An antibody Fv against an Lrp/AsnC ligand binding domain-containing protein

The target was an Lrp/AsnC ligand binding domain-containing protein from Bacteroidota.

Target sequence: MENSFFCNIKLKQHDKKIGHRFVEDILNIDEVVECYHISGDYDFILKVYAKDMKHYQDFVFNKLGSVESIGSTQYFCNGRNKKYA

Starting Fv, numbered sequentially along each chain: VH: QVQLQESGGDLVKPGGSLRLSCAASGFTFRKFDMNWVRQAPGKGLEWLSSINGFDGITNYADSVKGRFTISRDNAKNSLYLQMNSLRAEDTAVYYCARALWVPGKYYPPDYWGQGTLVTVSS VL: QSALTQPPSASGSPGQSVTISCTGTSSDIGDNDYVSWYQQHPGKAPKLMIYEVDTRFSGVPDRFSGSKSGNTASLTVSGLQAEDEADYFCSSILPNGRVVFGGGTKLTVL

The two are predicted to dock like this:
Amino acid sequence: MENSFFCNIKLKQHDKKIGHRFVEDILNIDEVVECYHISGDYDFILKVYAKDMKHYQDFVFNKLGSVESIGSTQYFCNGRNKKYA
Amino acid sequence: QVQLQESGGDLVKPGGSLRLSCAASGFTFRKFDMNWVRQAPGKGLEWLSSINGFDGITNYADSVKGRFTISRDNAKNSLYLQMNSLRAEDTAVYYCARALWVPGKYYPPDYWGQGTLVTVSS
Amino acid sequence: QSALTQPPSASGSPGQSVTISCTGTSSDIGDNDYVSWYQQHPGKAPKLMIYEVDTRFSGVPDRFSGSKSGNTASLTVSGLQAEDEADYFCSSILPNGRVVFGGGTKLTVL
Repeated sequence: MENSFFCNIKLKQHDKKIGHRFVEDILNIDEVVECYHISGDYDFILKVYAKDMKHYQDFVFNKLGSVESIGSTQYFCNGRNKKYA
Repeated sequence: QVQLQESGGDLVKPGGSLRLSCAASGFTFRKFDMNWVRQAPGKGLEWLSSINGFDGITNYADSVKGRFTISRDNAKNSLYLQMNSLRAEDTAVYYCARALWVPGKYYPPDYWGQGTLVTVSS
Repeated sequence: QSALTQPPSASGSPGQSVTISCTGTSSDIGDNDYVSWYQQHPGKAPKLMIYEVDTRFSGVPDRFSGSKSGNTASLTVSGLQAEDEADYFCSSILPNGRVVFGGGTKLTVL
């Protein structure tokens, strides 16, 4: 059973090279199932699957935290487990 | 390291068929666009086709549409090109190449294989 | 028959600068920022050098630079070195997602 988590990503600079580096790094992380370019206060939204909050926190610390192009992040859990009958 | 290896190039007669393969490693294959590009001997590059890893949507150059079919097997990290109704002008080195994909933005093919030669001759 | 027009050859001496042009339509170049440059040594696969007109790909020396004006994109190679002798292709990604290439320019280092 996996939960969906959404991560708002702000790059450390608005630069085509940094954006390209970010996308390449993110596409190679299995937990990241979708990556969307957006406008506004953040540059990207990631959809992430994790088994539970602890595994999501491990992903954030160990994998997302190693992506050097990220300036700041805001994490949003979908707030609930998926309903199963 | 990103690696792409084409195979299946051969000598075939006009009107024949051939299936090319491209084995990929060093990246999460299913998340990337894949492309076929060819180069006739002594000539320039010609893009042929692309296939998206997420939704499988394909695109083709007019020169090969209806004759060539791109496909992929994400479980095997493999890309394919089925070539039918081959003509002399299809003689070329065939490259596979990957590209980043994010909705709303295009990325060019960045890493290429070393190519496989297809010769179409009587 | 390429959609983009390049001179068939260019040359320069070591240490000099050479500029290679790539001309298309407004859809190919003028109103399109998805313009790339590839280097190809004999018997080798193409290598991406520049994308989005002027952005160097990873590992590409800063003596390679790109620009565009109107319907013409340009690749400039400064401080020419012997290993820069190669074929150079421009490329554009069209609004429909299809890719086009120029006919290529053979750069000779004298």

All structures, gains, losses and neutral effects described here were computed rather than measured.

The first variant carried heavy-chain R30K and K31N. Arg30 had formed a salt bridge with target Asp30, while Lys31 had hydrogen-bonded to the target backbone at Leu27, Ile29 and Val32. The pair was predicted to roughly preserve the affinity of the starting design and was not kept. Lys30 now bonded to the backbone of target Asp30, Asn31 to that of Leu27, and heavy-chain Thr28 gained contact with target Asn28. These interactions may have offset those lost.

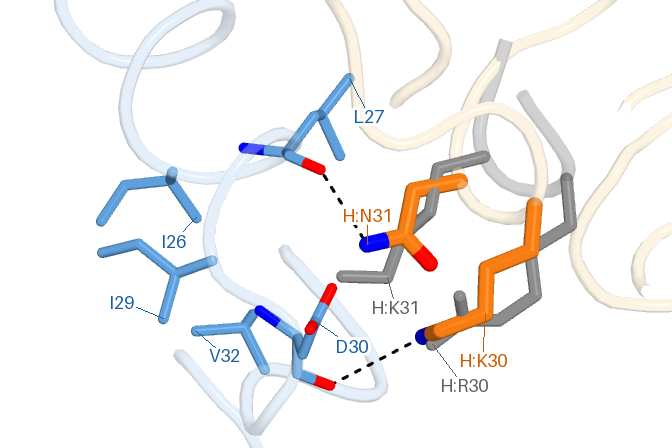
Heavy-chain R30K and K31N are shown by target Leu27, Ile29, Asp30 and Val32, with old side chains gray, new ones orange and target residues blue. Dashes in these pictures mark polar contacts in a single prediction; a bond that most other predictions lack is treated as absent in the text.

Heavy-chain V102Y and D110L replaced a valine lying against target Val23, Cys35 and His37 and an aspartate that grazed target His20. One would expect this variant to bind more weakly than the starting design. It could not be placed reliably on the target, possibly because tyrosine was too large for the valine's space.

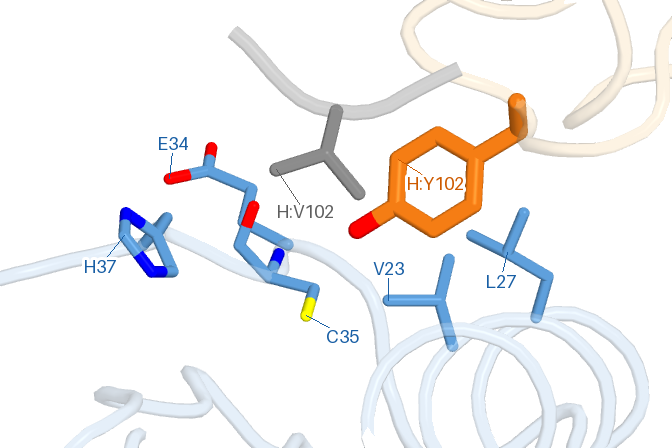
Heavy-chain V102Y is laid onto the earlier pose, near target Val23, Cys35 and His37.

Heavy-chain W101M was paired with light-chain E52K. Trp101 had only brushed target Leu27, whereas Glu52 had rested against target Lys16 and made a backbone hydrogen bond with it. The changes yielded a binder predicted to grip less firmly than the starting design. No dependable pose emerged, but placing a positive charge beside target Lys16 was a plausible cost.

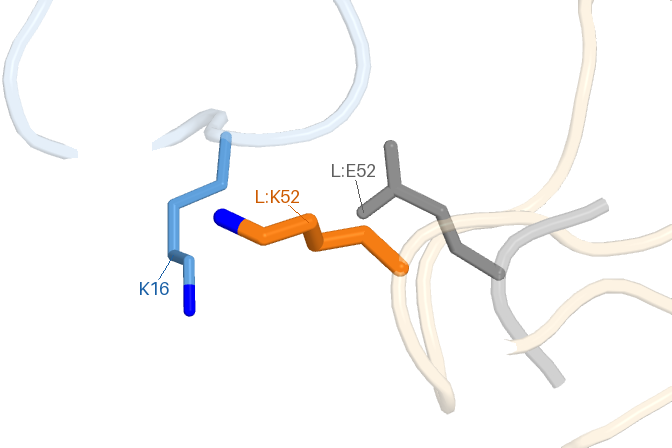
Light-chain E52K is shown beside target Lys16.

Heavy-chain R98Y and L100R altered two residues facing a target helix. Arg98 had formed a salt bridge with its Glu24, and Leu100 had covered its His20, Val23, Glu24 and Leu27. The variant was expected to be less able to bind than the starting design, and its pose was uncertain. It probably suffered from losing the ion pair, introducing charge on a largely nonpolar patch, or both.

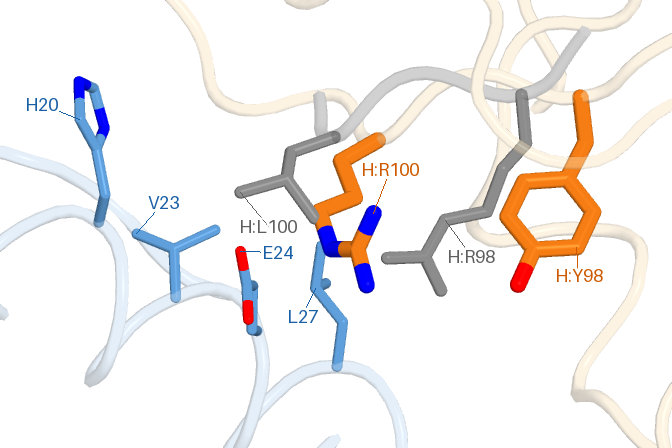
Heavy-chain R98Y and L100R are shown with target His20, Val23, Glu24 and Leu27.

Consider heavy-chain K31F with light-chain D54S, which replaced the lysine bonded to the target backbone and an aspartate paired with target Lys16. Predicted binding worsened relative to the starting design, and no trustworthy pose was found. A phenyl ring cannot donate lysine's hydrogen bonds, and serine cannot form a salt bridge, so either change could have been responsible.

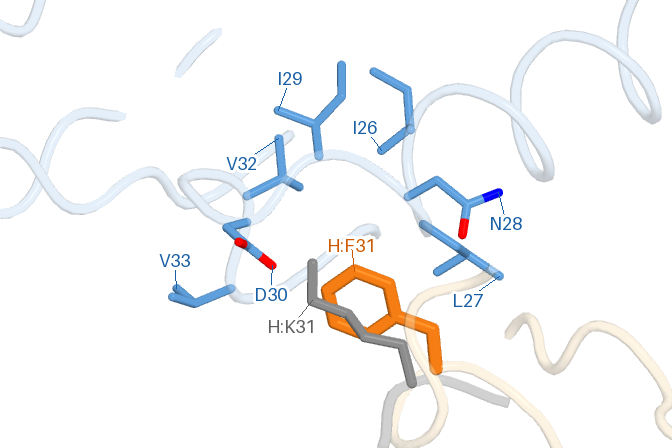
Heavy-chain K31F is laid onto the earlier pose, near target Leu27, Ile29, Asp30 and Val32.

Heavy-chain F32S and light-chain F57L each removed an aromatic ring, the former from target Leu27 and Asn28, the latter from target His20. The pair was predicted to leave affinity about where it started and was not kept. Ser32 made no lasting contact, but Leu57 still met His20. Heavy-chain Thr28 gained a hydrogen bond to the backbone of target Leu27, and heavy-chain Asp110 one to target His20, perhaps compensating.

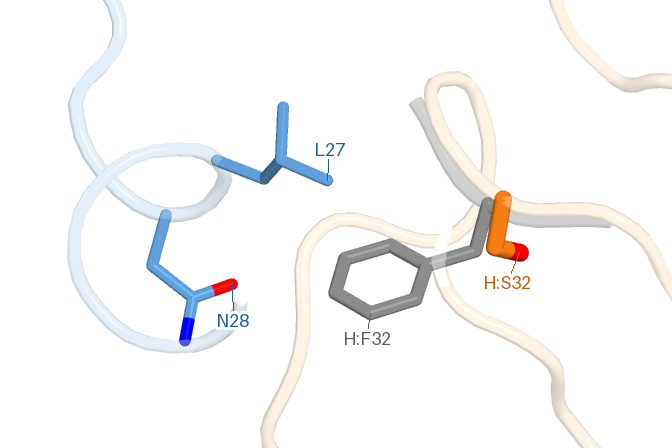
Heavy-chain F32S is shown beside target Leu27 and Asn28.

Heavy-chain K31P and F32D changed both the backbone-binding lysine and the ring resting on target Leu27 and Asn28. One would expect weaker binding from this variant than from the starting design. Its placement was unresolved. Proline donates no hydrogen bond and may have distorted the loop, while aspartate may have been poorly accommodated beside the target leucine.

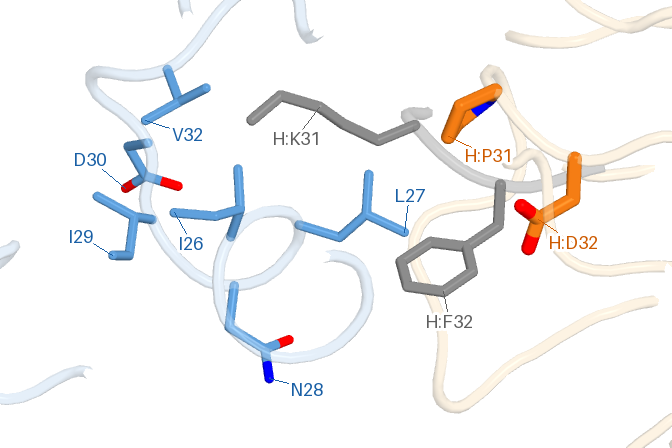
Heavy-chain K31P and F32D are shown with target Leu27, Asn28, Ile29 and Asp30.

Heavy-chain Y107S and light-chain Y51T shortened two residues that had lain against target His20, with Tyr107 also reaching target Val23. The resulting binder was predicted to hold the target less firmly than the starting design. Without a reliable pose the reason remained conjectural, but small hydroxyl-bearing side chains probably could not cover the helix as the rings had.

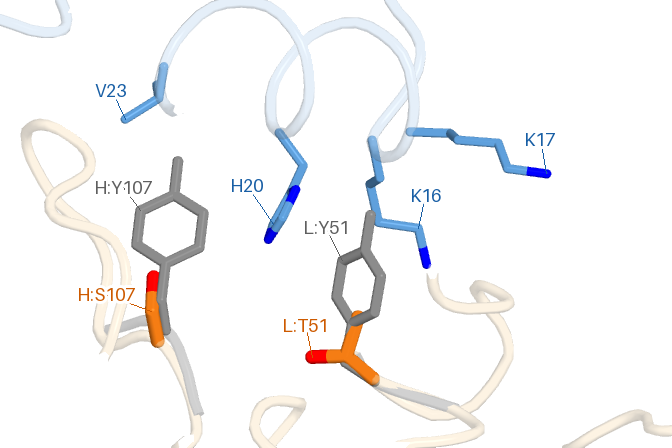
Heavy-chain Y107S and light-chain Y51T are laid onto the earlier pose, near target His20 and Val23.

Heavy-chain G104N came with light-chain T55P. Gly104 had made no persistent contact, and Thr55 had touched target Lys16 and Lys17. The variant was expected to be far better able to bind than the starting design, and it became the best design so far. The contacts did not explain this, since Asn104 had no steady partner and Pro55 touched only Lys16. Either change might have helped by restricting the flexibility of its loop.

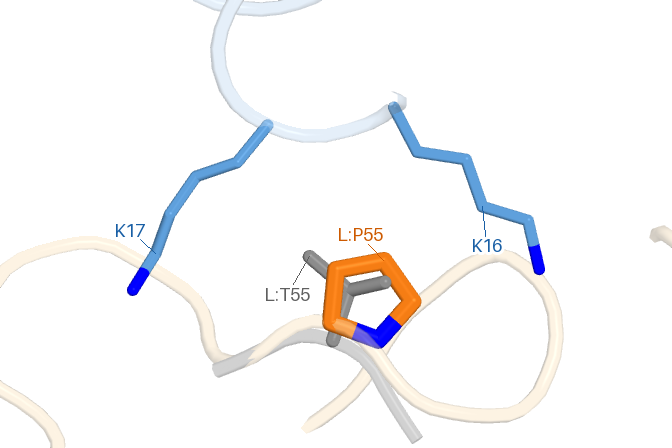
Light-chain T55P is shown beside target Lys16 and Lys17.

Consider next heavy-chain L100D and Y107W, made on this new background. Both original residues had contacted target His20 and Val23, and the leucine also Glu24 and Leu27. Predicted binding worsened greatly, with no credible pose. Aspartate would bring negative charge near target Glu24 and remove nonpolar contact, a likely penalty to which the bulkier tryptophan may have added.

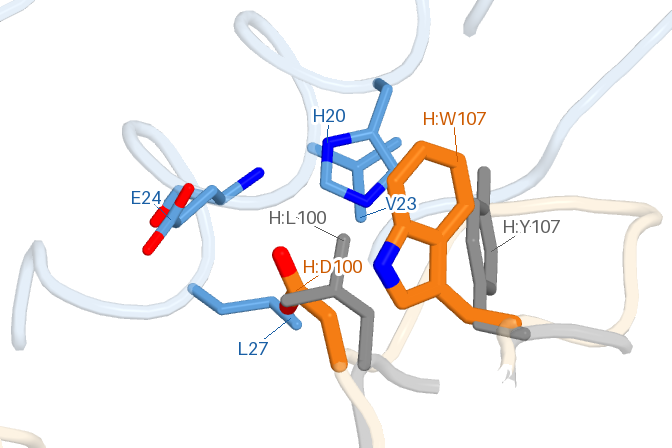
Heavy-chain L100D and Y107W are laid onto the earlier pose, near target His20, Val23, Glu24 and Leu27.

Heavy-chain W101S and P103Y replaced the tryptophan that skimmed target Leu27 and a proline resting on target Tyr36. The pair was predicted to enhance affinity over the best design so far, and both changes were carried forward. Tyr103 lay against target Glu34 and Tyr36, and its backbone hydrogen-bonded to those of Cys35 and His37. Ser101 touched the target only lightly, while heavy-chain Phe54 gained contact with target Leu27 and Val33. Replacing proline supplies a backbone NH, which plausibly let the loop pair with the target strand, although removing the tryptophan may also have helped.

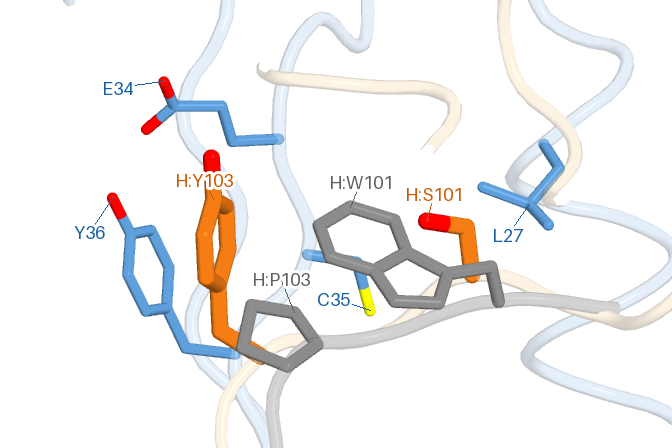
Heavy-chain W101S and P103Y are shown with target Leu27, Glu34, Cys35 and Tyr36.

Heavy-chain T28S and Y103P trimmed a threonine hydrogen-bonded to target Asn28 and returned the strand-binding tyrosine to proline. One would expect this variant to bind more weakly than the best design so far. Pro103 touched target Tyr36 but lacked the backbone pairing, Ser28 kept only the backbone bond to Asn28, and heavy-chain Arg30 lost its salt bridge. This supported a role for strand pairing without isolating it.

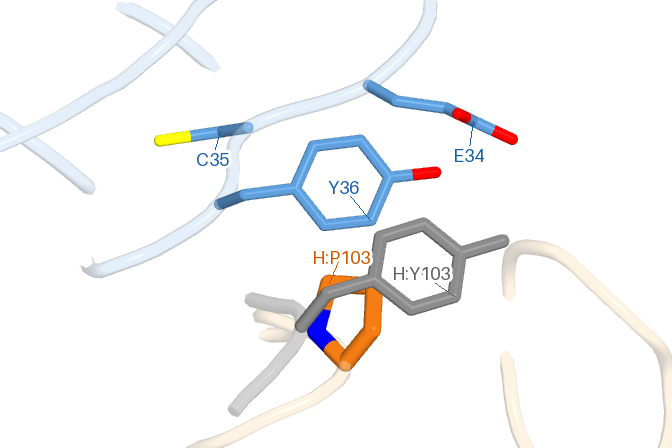
Heavy-chain Y103P is shown beside target Glu34, Cys35 and Tyr36.

Heavy-chain F54G and Y107D removed one ring from target Leu27, Val33, Glu34 and Cys35 and another from target His20 and Val23. They yielded a binder predicted to grip far less firmly than the best design so far. Neither new residue held a steady contact, the pose shifted, and both the heavy-chain Arg30 salt bridge and the contact of light-chain Phe57 with target His20 disappeared. One or both rings apparently helped to seat the antibody.

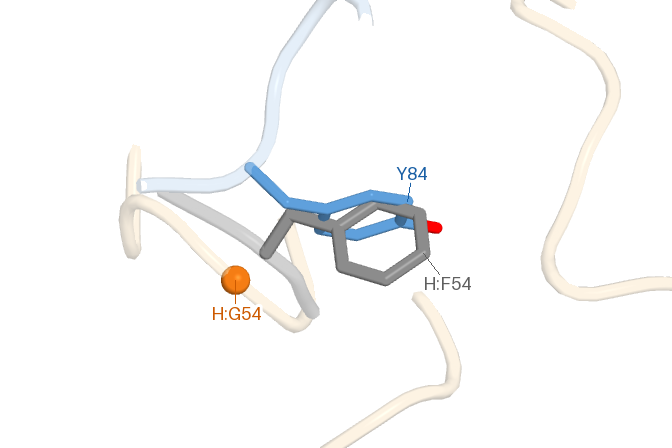
Heavy-chain F54G is shown with target Tyr84, the old binder being laid onto the new pose.

Heavy-chain Y103S and Y107K replaced the tyrosine on target Glu34 and Tyr36 and the one on target His20 and Val23. The variant was expected to be less able to bind than the best design so far. Ser103 still touched Tyr36 and kept the backbone bond to target Cys35, but not that to His37, and Lys107 found no stable partner. Lost aromatic packing at either site was a likely cause.

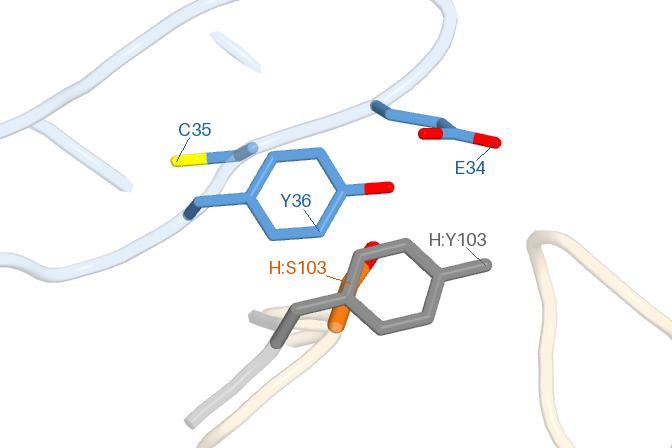
Heavy-chain Y103S is shown beside target Glu34, Cys35 and Tyr36.

Consider heavy-chain K31N with D55N. Lys31 by then touched target Leu27 and Asp30 and bonded to the backbone of Ile29, Asp30 and Val32, while Asp55 had no regular contact. Predicted binding improved over the best design so far, and both changes were kept. Asn31 bonded to the target backbone at Leu27 and Val32, and Asn55 remained unengaged. Heavy-chain Asn104 reached target His37, and heavy-chain Arg30 traded its salt bridge for a bond to the backbone of target Asp30. Since K31N had earlier been part of a neutral pair, the gain may have depended on D55N or on the altered background.

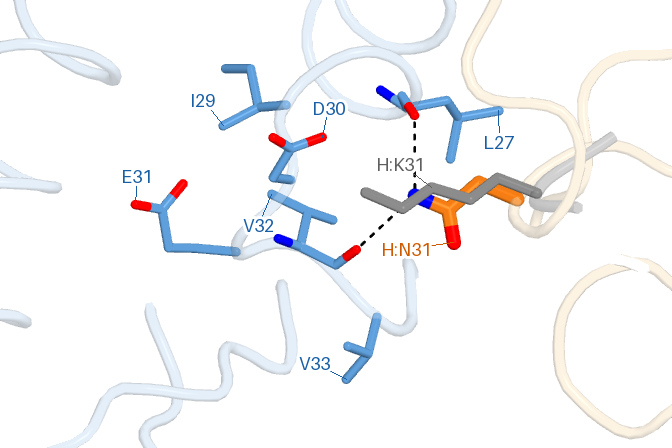
Heavy-chain K31N is shown with target Leu27, Ile29, Asp30 and Val32.

The best design overall combined heavy-chain K31N, D55N, W101S, P103Y and G104N with light-chain T55P. It was predicted to bind far better than the starting design, through a confidently modelled interface.

Final sequence: VH: QVQLQESGGDLVKPGGSLRLSCAASGFTFRNFDMNWVRQAPGKGLEWLSSINGFNGITNYADSVKGRFTISRDNAKNSLYLQMNSLRAEDTAVYYCARALSVYNKYYPPDYWGQGTLVTVSS VL: QSALTQPPSASGSPGQSVTISCTGTSSDIGDNDYVSWYQQHPGKAPKLMIYEVDPRFSGVPDRFSGSKSGNTASLTVSGLQAEDEADYFCSSILPNGRVVFGGGTKLTVL

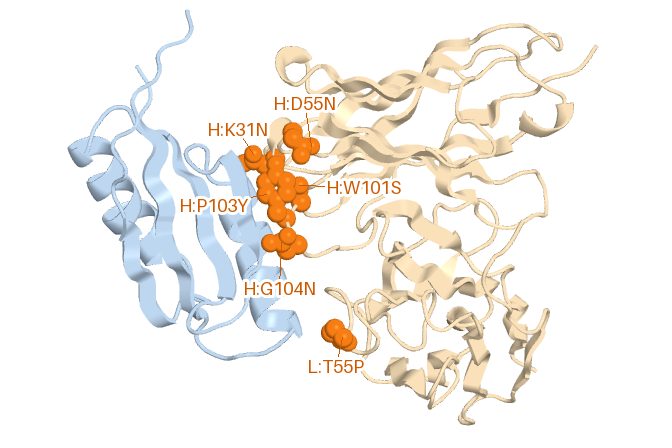
The final complex is shown with the target pale blue, the binder pale orange and side chains that differ from the start as orange spheres.

Because changes came in pairs, the preferences of single positions remained inferences. On the target helix, the predictions favored nonpolar and aromatic cover from heavy-chain Leu100 and Tyr107 and light-chain Tyr51, flanked by salt bridges from heavy-chain Arg98 to target Glu24 and from light-chain Asp54 to target Lys16. Along the target strand from Val33 to His37, they favored heavy-chain Phe54, a compact Val102, and a Tyr103 able both to pack and to pair through its backbone, alongside Ser101. Heavy-chain position 31 suited a donor to the target backbone, asparagine or lysine, and the largest gain came with heavy-chain Asn104 and light-chain Pro55 together. The predictions disfavored variants with charge at heavy-chain 100, a bulky ring at 102, proline at 31 or 103, phenylalanine at 31 or any tested replacement of Tyr107, as well as the one placing a light-chain lysine beside target Lys16.